# Tuning a minibinder against a bacterial acetyltransferase

The target is a bacterial protein acetyllysine N-acetyltransferase, or one domain of it: MAAEPSIDDLSILAMKTITPGKNENHLEEAVTKFRQARSAAALTGAGISVASGIADFRSPGGVWTVFSPDEYATLDVFLHNPHKAWKLYREMGRGLIGKKPSTGHRVLAELEKNGFLKGLITQNVDNLHQAAGSRNVFEIHGDHQHLHCLQCGHTVQVTEVHYRMAEVPACERCRYPYKPNVVLFGEQVRSLGQIEELLAGCDLLLVIGTSAGVYPAAGFPALVKDRGGLVYEFNRETALSAASYRRRDPLADYFFEGDLAVTLPLFGRAVLPD

The starting design is a 69-residue minibinder: MSEELIERLASADYEELKAELRRQIEESRGDPTLQAHFASFLDVVERNGGDTKIPLRWFLNYLAQYLGR

Co-folded model of the target and the binder:
């Protein structure tokens, strides 16, 4: 090489990669540190639900390739043209109907059950962590399983009929249009105080299936690292290998490279023998 | 005051956004959590190379919520 490596190159060299079946030299070390963590948590994104048949909203064929977020996904659009907003909501809901938890969701639920995870934060709205048995789940963007009336507060569980009917579903009490319990642009993110409490004690964060591009979740790995904690990334390609504005080392200490249907069970079996 | 910051960030082009985030990293030294969020978001902006529309909207939502608590 004719030139000195960039900061990003040095960050990659400092990050310890684990690739099932090819490079597992760092697996035992990573598992030992995870078992020694005083308070571990997980942050999950769309990647963990791909094996459940739920496309990433930004990928080809995903919701954002069909619907402009500015045109359909704001609170303002719902308030002034709920019929237009519901075109998006039906498409989002249709993609979630009948989906079941992946093996990755089940690994995280088992880790929690055995005392290795204090809780998890998810950017997903599919409720599949709960369906897999996870109990302490913070859905930062809400969920697509309930409809909420902004006028009177009434809430109902969504059904397939709501996504098939031609009219905008209306509140049974006051007839105001229902909104799914998802966070739209212009609404507050959910559970922020509880998430802050979880992360304040967190000395190890698993970052699973997210490109780390959506805030505030994108900032959580840096917060854990700034407090001396460890970050484990699970993804097909690393999003956490670059040096940050304030640090030279990567945000991820360990990178489990590959399909989550392979990497998460590998990690789970190593942590939970028997 | 926080409204003015949010409006500046919302209307900024790519280079203005980066410059404003750098200023806010300096100005938020007394709040390490807020400083970390500004620094992390600058990393997001630089990684996305000007395609910041959706990340910026989520960041502004959070910032308004954080500053209003």

The site consists largely of target loops, which present Phe185, Tyr215 and Tyr245, with Asp70, Leu192, Pro216 and Leu223 on nearby helices. The binder faces it mainly with helices 3 and 4. Structures and outcomes alike are computed rather than measured, with each change judged by how a prediction model rates the interface.

## 1. Arg22Gln and Asn61Tyr

Binder Arg22, in helix 2, rests on target Tyr245, while Asn61, in helix 4, hydrogen-bonds to the target backbone at Gly186 and Glu187. What happens with glutamine and tyrosine in their places?

Result: The design is predicted to bind worse than the start. The model cannot place it reliably, so there are no contacts to explain why.

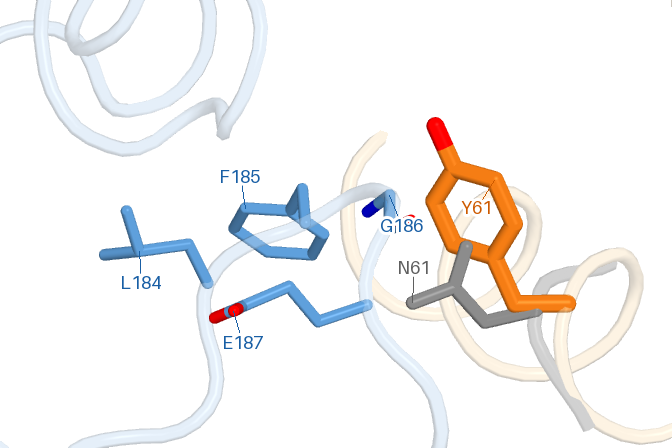
Asn61Tyr beside target Gly186 and Glu187, with the old side chain gray, the new one orange and target residues blue. These views use one predicted model apiece and draw its polar contacts as dashes; a bond that most other predictions lack is treated as absent in the text.

## 2. Asn61Asp and Tyr62Phe

Next to Asn61 and its backbone bonds, binder Tyr62 lies against target Leu192, Tyr215 and Pro216. How does the design fare with an acid at 61 and no hydroxyl at 62?

Result: It is a better predicted binder, and both substitutions carry forward. Asp61 keeps the bond to target Gly186, and Phe62 keeps all three packing partners. A plain ring may suit this nonpolar patch, though either substitution could be responsible.

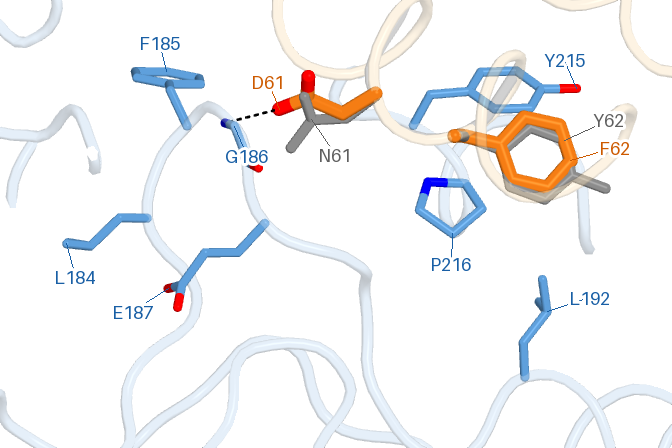
Asn61Asp and Tyr62Phe with target Gly186, Leu192, Tyr215 and Pro216.

## 3. Thr33Ile and Phe62Tyr

Binder Thr33, in helix 3, grazes target Arg227, and Phe62 covers the patch just described. What if 33 becomes hydrophobic and 62 regains its hydroxyl?

Result: This pair underperforms the best design so far in silico. Ile33 meets target Leu223, but Tyr62 leaves target Tyr215, and binder His37 loses a hydrogen bond to that residue. The reduced contact with Tyr215 may be the cost.

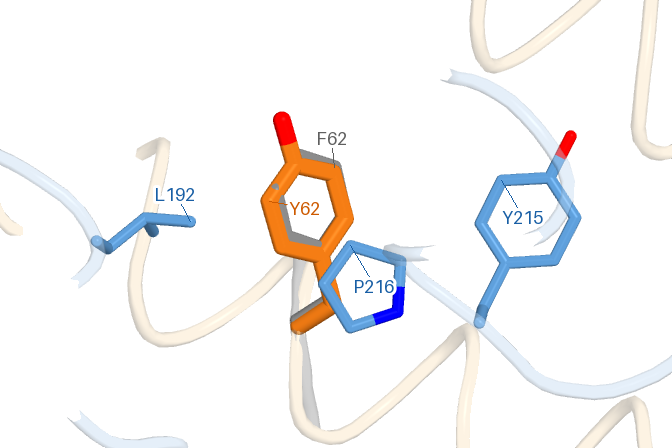
Phe62Tyr with target Leu192, Tyr215 and Pro216.

## 4. His37Val and Phe59Trp

Binder His37, in helix 3, and Phe59, in helix 4, both touch target Tyr215, and the histidine also hydrogen-bonds to it. What comes of shrinking the first and enlarging the second?

Result: By the model, the design is far less likely to bind, and its position is uncertain. Valine lacks a polar side chain and tryptophan may crowd the tyrosine, but their effects cannot be separated.

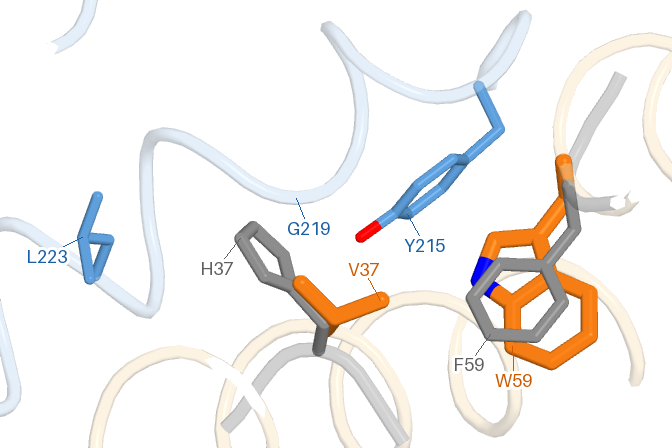
His37Val and Phe59Trp with target Tyr215, Gly219 and Leu223.

## 5. Lys53Arg and Gln65Glu

In helix 4, binder Lys53 forms a salt bridge with target Asp70. Binder Gln65 lies against target Gln188 and Leu192 and bonds to the Val189 backbone. How do their close chemical relatives compare?

Result: Predicted binding is far worse, with no reliable placement. Glutamate cannot donate a hydrogen bond as glutamine can, and its charge may be unwelcome beside a leucine.

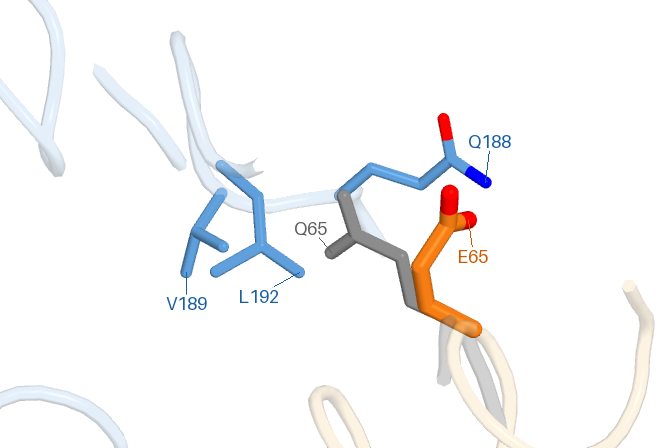
Gln65Glu overlaid on the earlier design's pose, with target Gln188, Val189 and Leu192.

## 6. Arg22Trp and Ile54Arg

In the best design so far, Arg22 only brushes target Tyr245, and Ile54, in helix 4, contacts target Pro69 and Phe185. What do a large ring at 22 and a charge at 54 bring?

Result: They make a poorer predicted binder. Trp22 settles on target Tyr245, but binder Leu42 and Asp43 lose their contacts with it. Arg54 keeps target Pro69 and gives up Phe185. These losses may outweigh some new packing along helix 3.

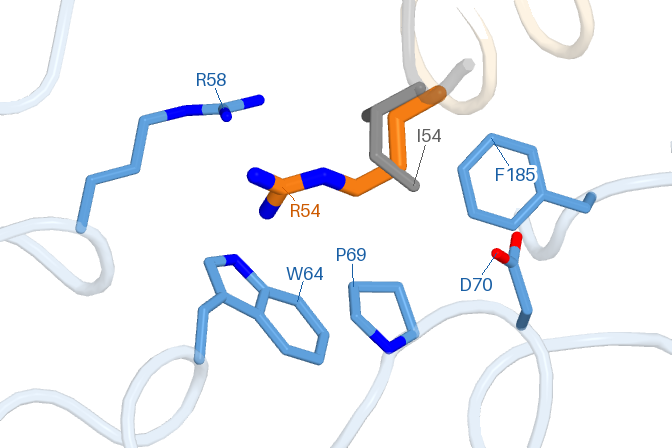
Ile54Arg with target Pro69, Asp70 and Phe185.

## 7. Phe59Ile and Phe62Leu

Both binder phenylalanines touch target Tyr215, and Phe62 also reaches target Leu192 and Pro216. What happens when they stay hydrophobic but lose their rings?

Result: The design underperforms by a wide margin in silico and finds no dependable pose. The smaller side chains probably fill the space around the tyrosine less well.

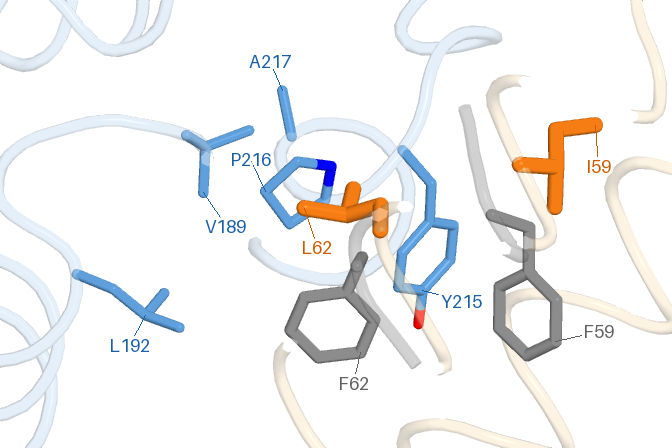
Phe59Ile and Phe62Leu overlaid on the earlier design's pose, with target Leu192, Tyr215 and Pro216.

## 8. Arg57Gln and Asp61Asn

In helix 4, binder Arg57 leans on target Phe185, and Asp61 bonds to the backbone of target Gly186. What if both charges become neutral amides?

Result: The model rates this design less likely to bind. Gln57 trades target Phe185 for a hydrogen bond to Asp70, while Asn61 only skims target Gly186 and Glu187. Asparagine bonds there in the starting design, so the looser contact seems to depend on its neighbours.

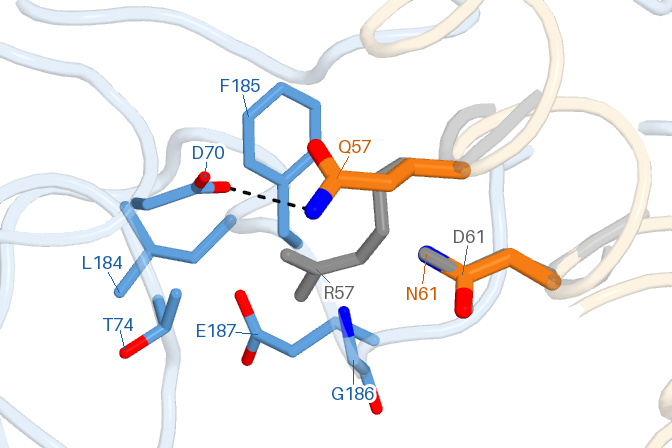
Arg57Gln and Asp61Asn with target Asp70, Phe185, Gly186 and Glu187.

## 9. His37Gln and Ala39Glu

In helix 3, binder His37 bonds to and rests on target Tyr215, and Ala39 touches target Arg246. How do a flexible amide and an acid do here?

Result: The design is predicted to bind far better, and both substitutions carry forward. Gln37 bonds to the backbone of target Pro216 and fits against Pro216 and Gly219. Glu39 forms salt bridges with target Arg246 and Arg247 and a hydrogen bond with Ser244, which plausibly offsets the like charge of target Asp226 nearby. Binder Ala36 also gains contact with target Ala222 and Leu223. Neither substitution can be credited alone.

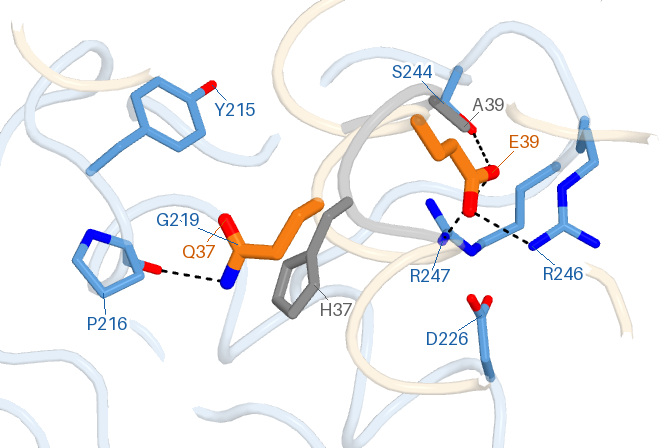
His37Gln and Ala39Glu with target Pro216, Gly219, Asp226, Ser244, Arg246 and Arg247.

## 10. Pro32Leu and Gln65Lys

Binder Pro32, in helix 3, makes glancing contact with target Leu223 and Arg227, while Gln65 still bonds to the backbone of target Val189. What do leucine and lysine change?

Result: This is a far poorer predicted binder than the best design so far, with no trustworthy pose. Lysine may fail to reproduce the amide's fit, or removing proline may alter helix 3.

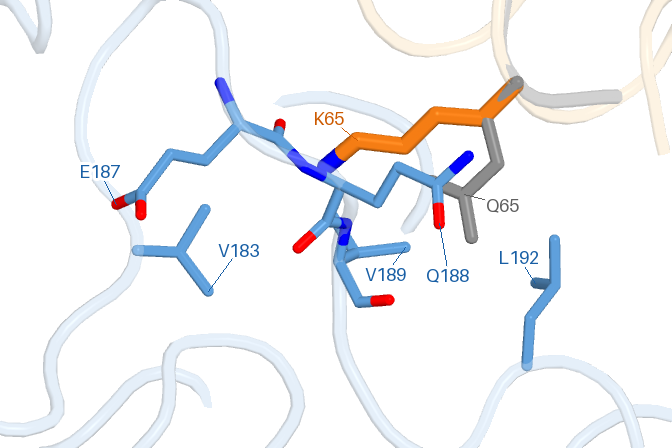
Gln65Lys overlaid on the earlier design's pose, with target Gln188, Val189 and Leu192.

## 11. Arg22Val and Arg47Tyr

Binder Arg22 now rests on target Tyr245, and Arg47, in helix 3, bonds to the backbone of target Ala239. What follows from replacing both arginines?

Result: Predicted binding is about the same, and the substitutions are not kept. Val22 still contacts target Tyr245, while Tyr47 merely grazes target Ala242. Neither arginine appears essential.

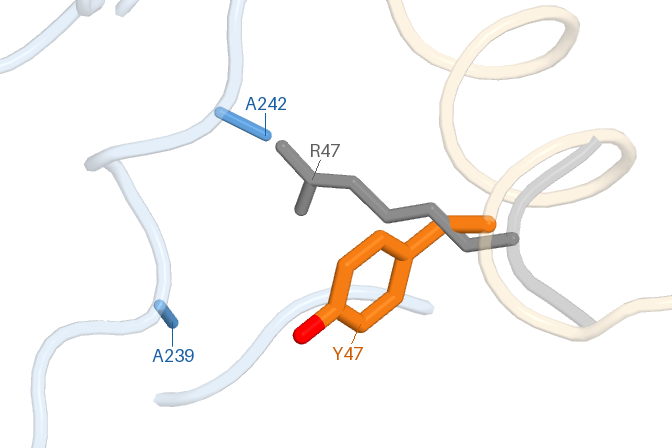
Arg47Tyr with target Ala239 and Ala242.

## 12. Gln37Thr and Pro55Tyr

Binder Gln37 bonds to the backbone of target Pro216, and Pro55, in helix 4, sits against target Gly213. What if the first gets shorter and the second bulkier?

Result: The design is far less likely to bind, by the model. Thr37 shifts to target Tyr215, and Tyr55 bonds to target Arg58 while touching Gly213 and Val214. Meanwhile, binder Ser40 loses its hydrogen bonds to target Tyr215, and Ala36 leaves target Leu223. The new contacts may come at the expense of more useful ones.

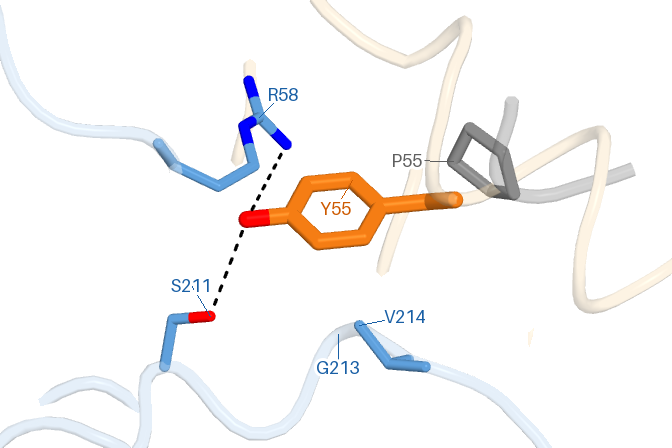
Pro55Tyr with target Arg58, Gly213 and Val214.

## 13. Gln37Arg and Pro55Phe

Binder Gln37 and Pro55 each lie against a target glycine, Gly219 and Gly213 respectively. How does the design respond when both grow?

Result: It is predicted to bind far worse and cannot be placed with confidence. Packing against glycine means approaching the backbone closely, so room may be limited.

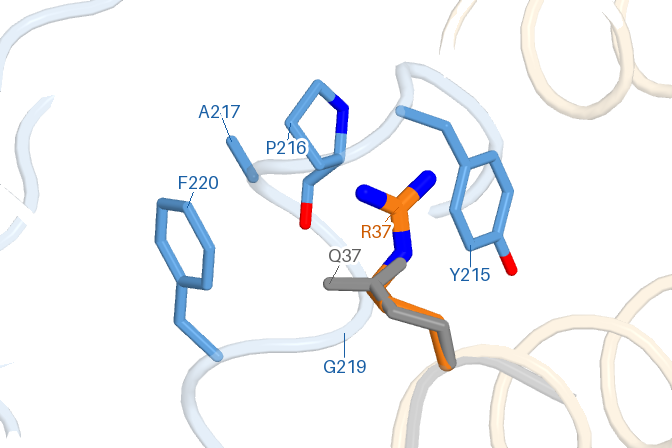
Gln37Arg overlaid on the earlier design's pose, with target Tyr215, Pro216 and Gly219.

## 14. Gln65His and Arg69Gln

Binder Gln65 engages target Gln188, Val189 and Leu192, and the binder's last residue, Arg69, forms a salt bridge with target Glu196. What happens with a ring at 65 and an amide at 69?

Result: In silico, the pair underperforms heavily. His65 bonds to the target backbone at Gly186 instead of Val189 and leaves Leu192, while Gln69 loses the salt bridge. Either loss may matter, even though binder Thr33 picks up target Glu196.

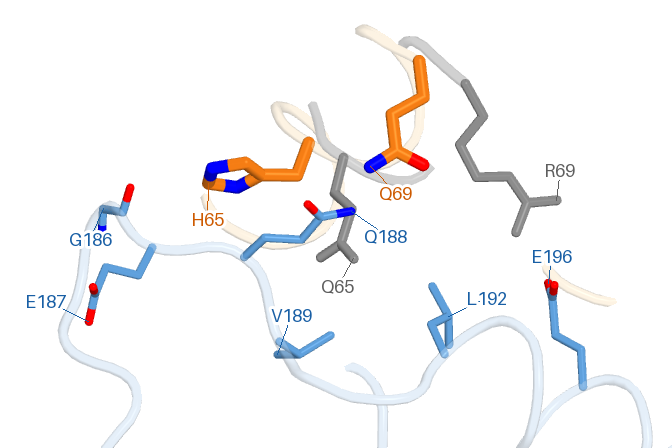
Gln65His and Arg69Gln with target Gly186, Gln188, Val189, Leu192 and Glu196.

## 15. Arg57Lys and Phe62Met

Binder Arg57 lies on target Phe185, and Phe62 on target Leu192 and Pro216. How do another cation and a flexible hydrophobic side chain compare?

Result: They yield a far poorer predicted binder. Lys57 keeps target Phe185 and adds a salt bridge to Asp70. Met62 exchanges target Leu192 for Tyr215, against which binder Ser40 stops packing. The contacts hardly explain so large a drop, though the flat groups of arginine and phenylalanine may fit better.

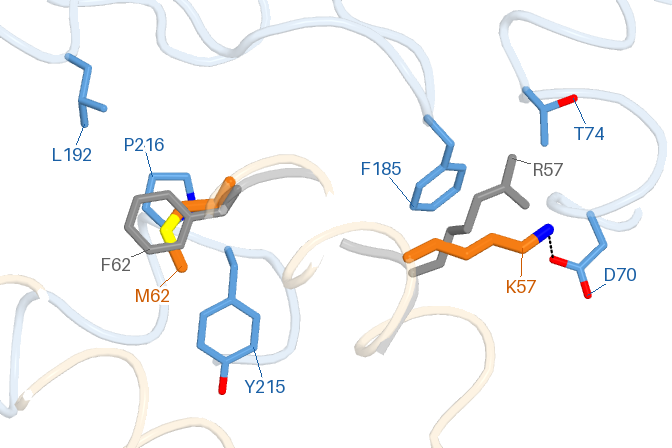
Arg57Lys and Phe62Met with target Asp70, Phe185, Leu192, Tyr215 and Pro216.

## What the predictions favor

The best overall is design 9, which carries His37Gln, Ala39Glu, Asn61Asp and Tyr62Phe and is predicted to bind far better than the start: MSEELIERLASADYEELKAELRRQIEESRGDPTLQAQFESFLDVVERNGGDTKIPLRWFLDFLAQYLGR

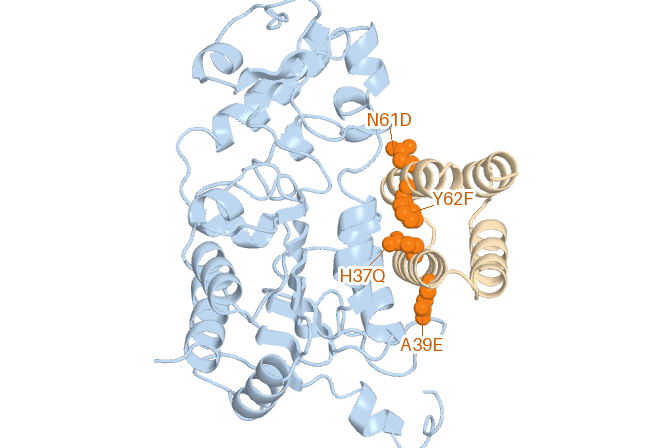
The final complex, with the target pale blue, the binder pale orange and side chains that differ from the start as orange spheres.

The predictions favor an aromatic core. Binder Phe41, Trp58 and Phe59 gather around target Tyr215, with Ser40 hydrogen-bonding to it, although only Phe59 among these is varied. Binder Phe62 covers target Leu192 and Pro216, and Arg57 and Trp58 rest on target Phe185.

Around that core, the model prefers polar side chains that reach the target backbone: Gln37 to Pro216, Asp61 to Gly186 and Gln65 to Val189. Complementary charges complete the interface, with binder Glu39 facing target Arg246 and Arg247, and binder Lys53 and Arg69 facing target Asp70 and Glu196. Binder positions 22 and 47 appear to tolerate some change.

Because substitutions come in pairs, advice on any single position is an inference. Within that limit, the predictions argue against removing the binder's rings at 59 and 62, placing a large aromatic at 55, shortening Arg57, using valine, threonine or arginine at 37, or exchanging Gln65 for a charged residue or histidine.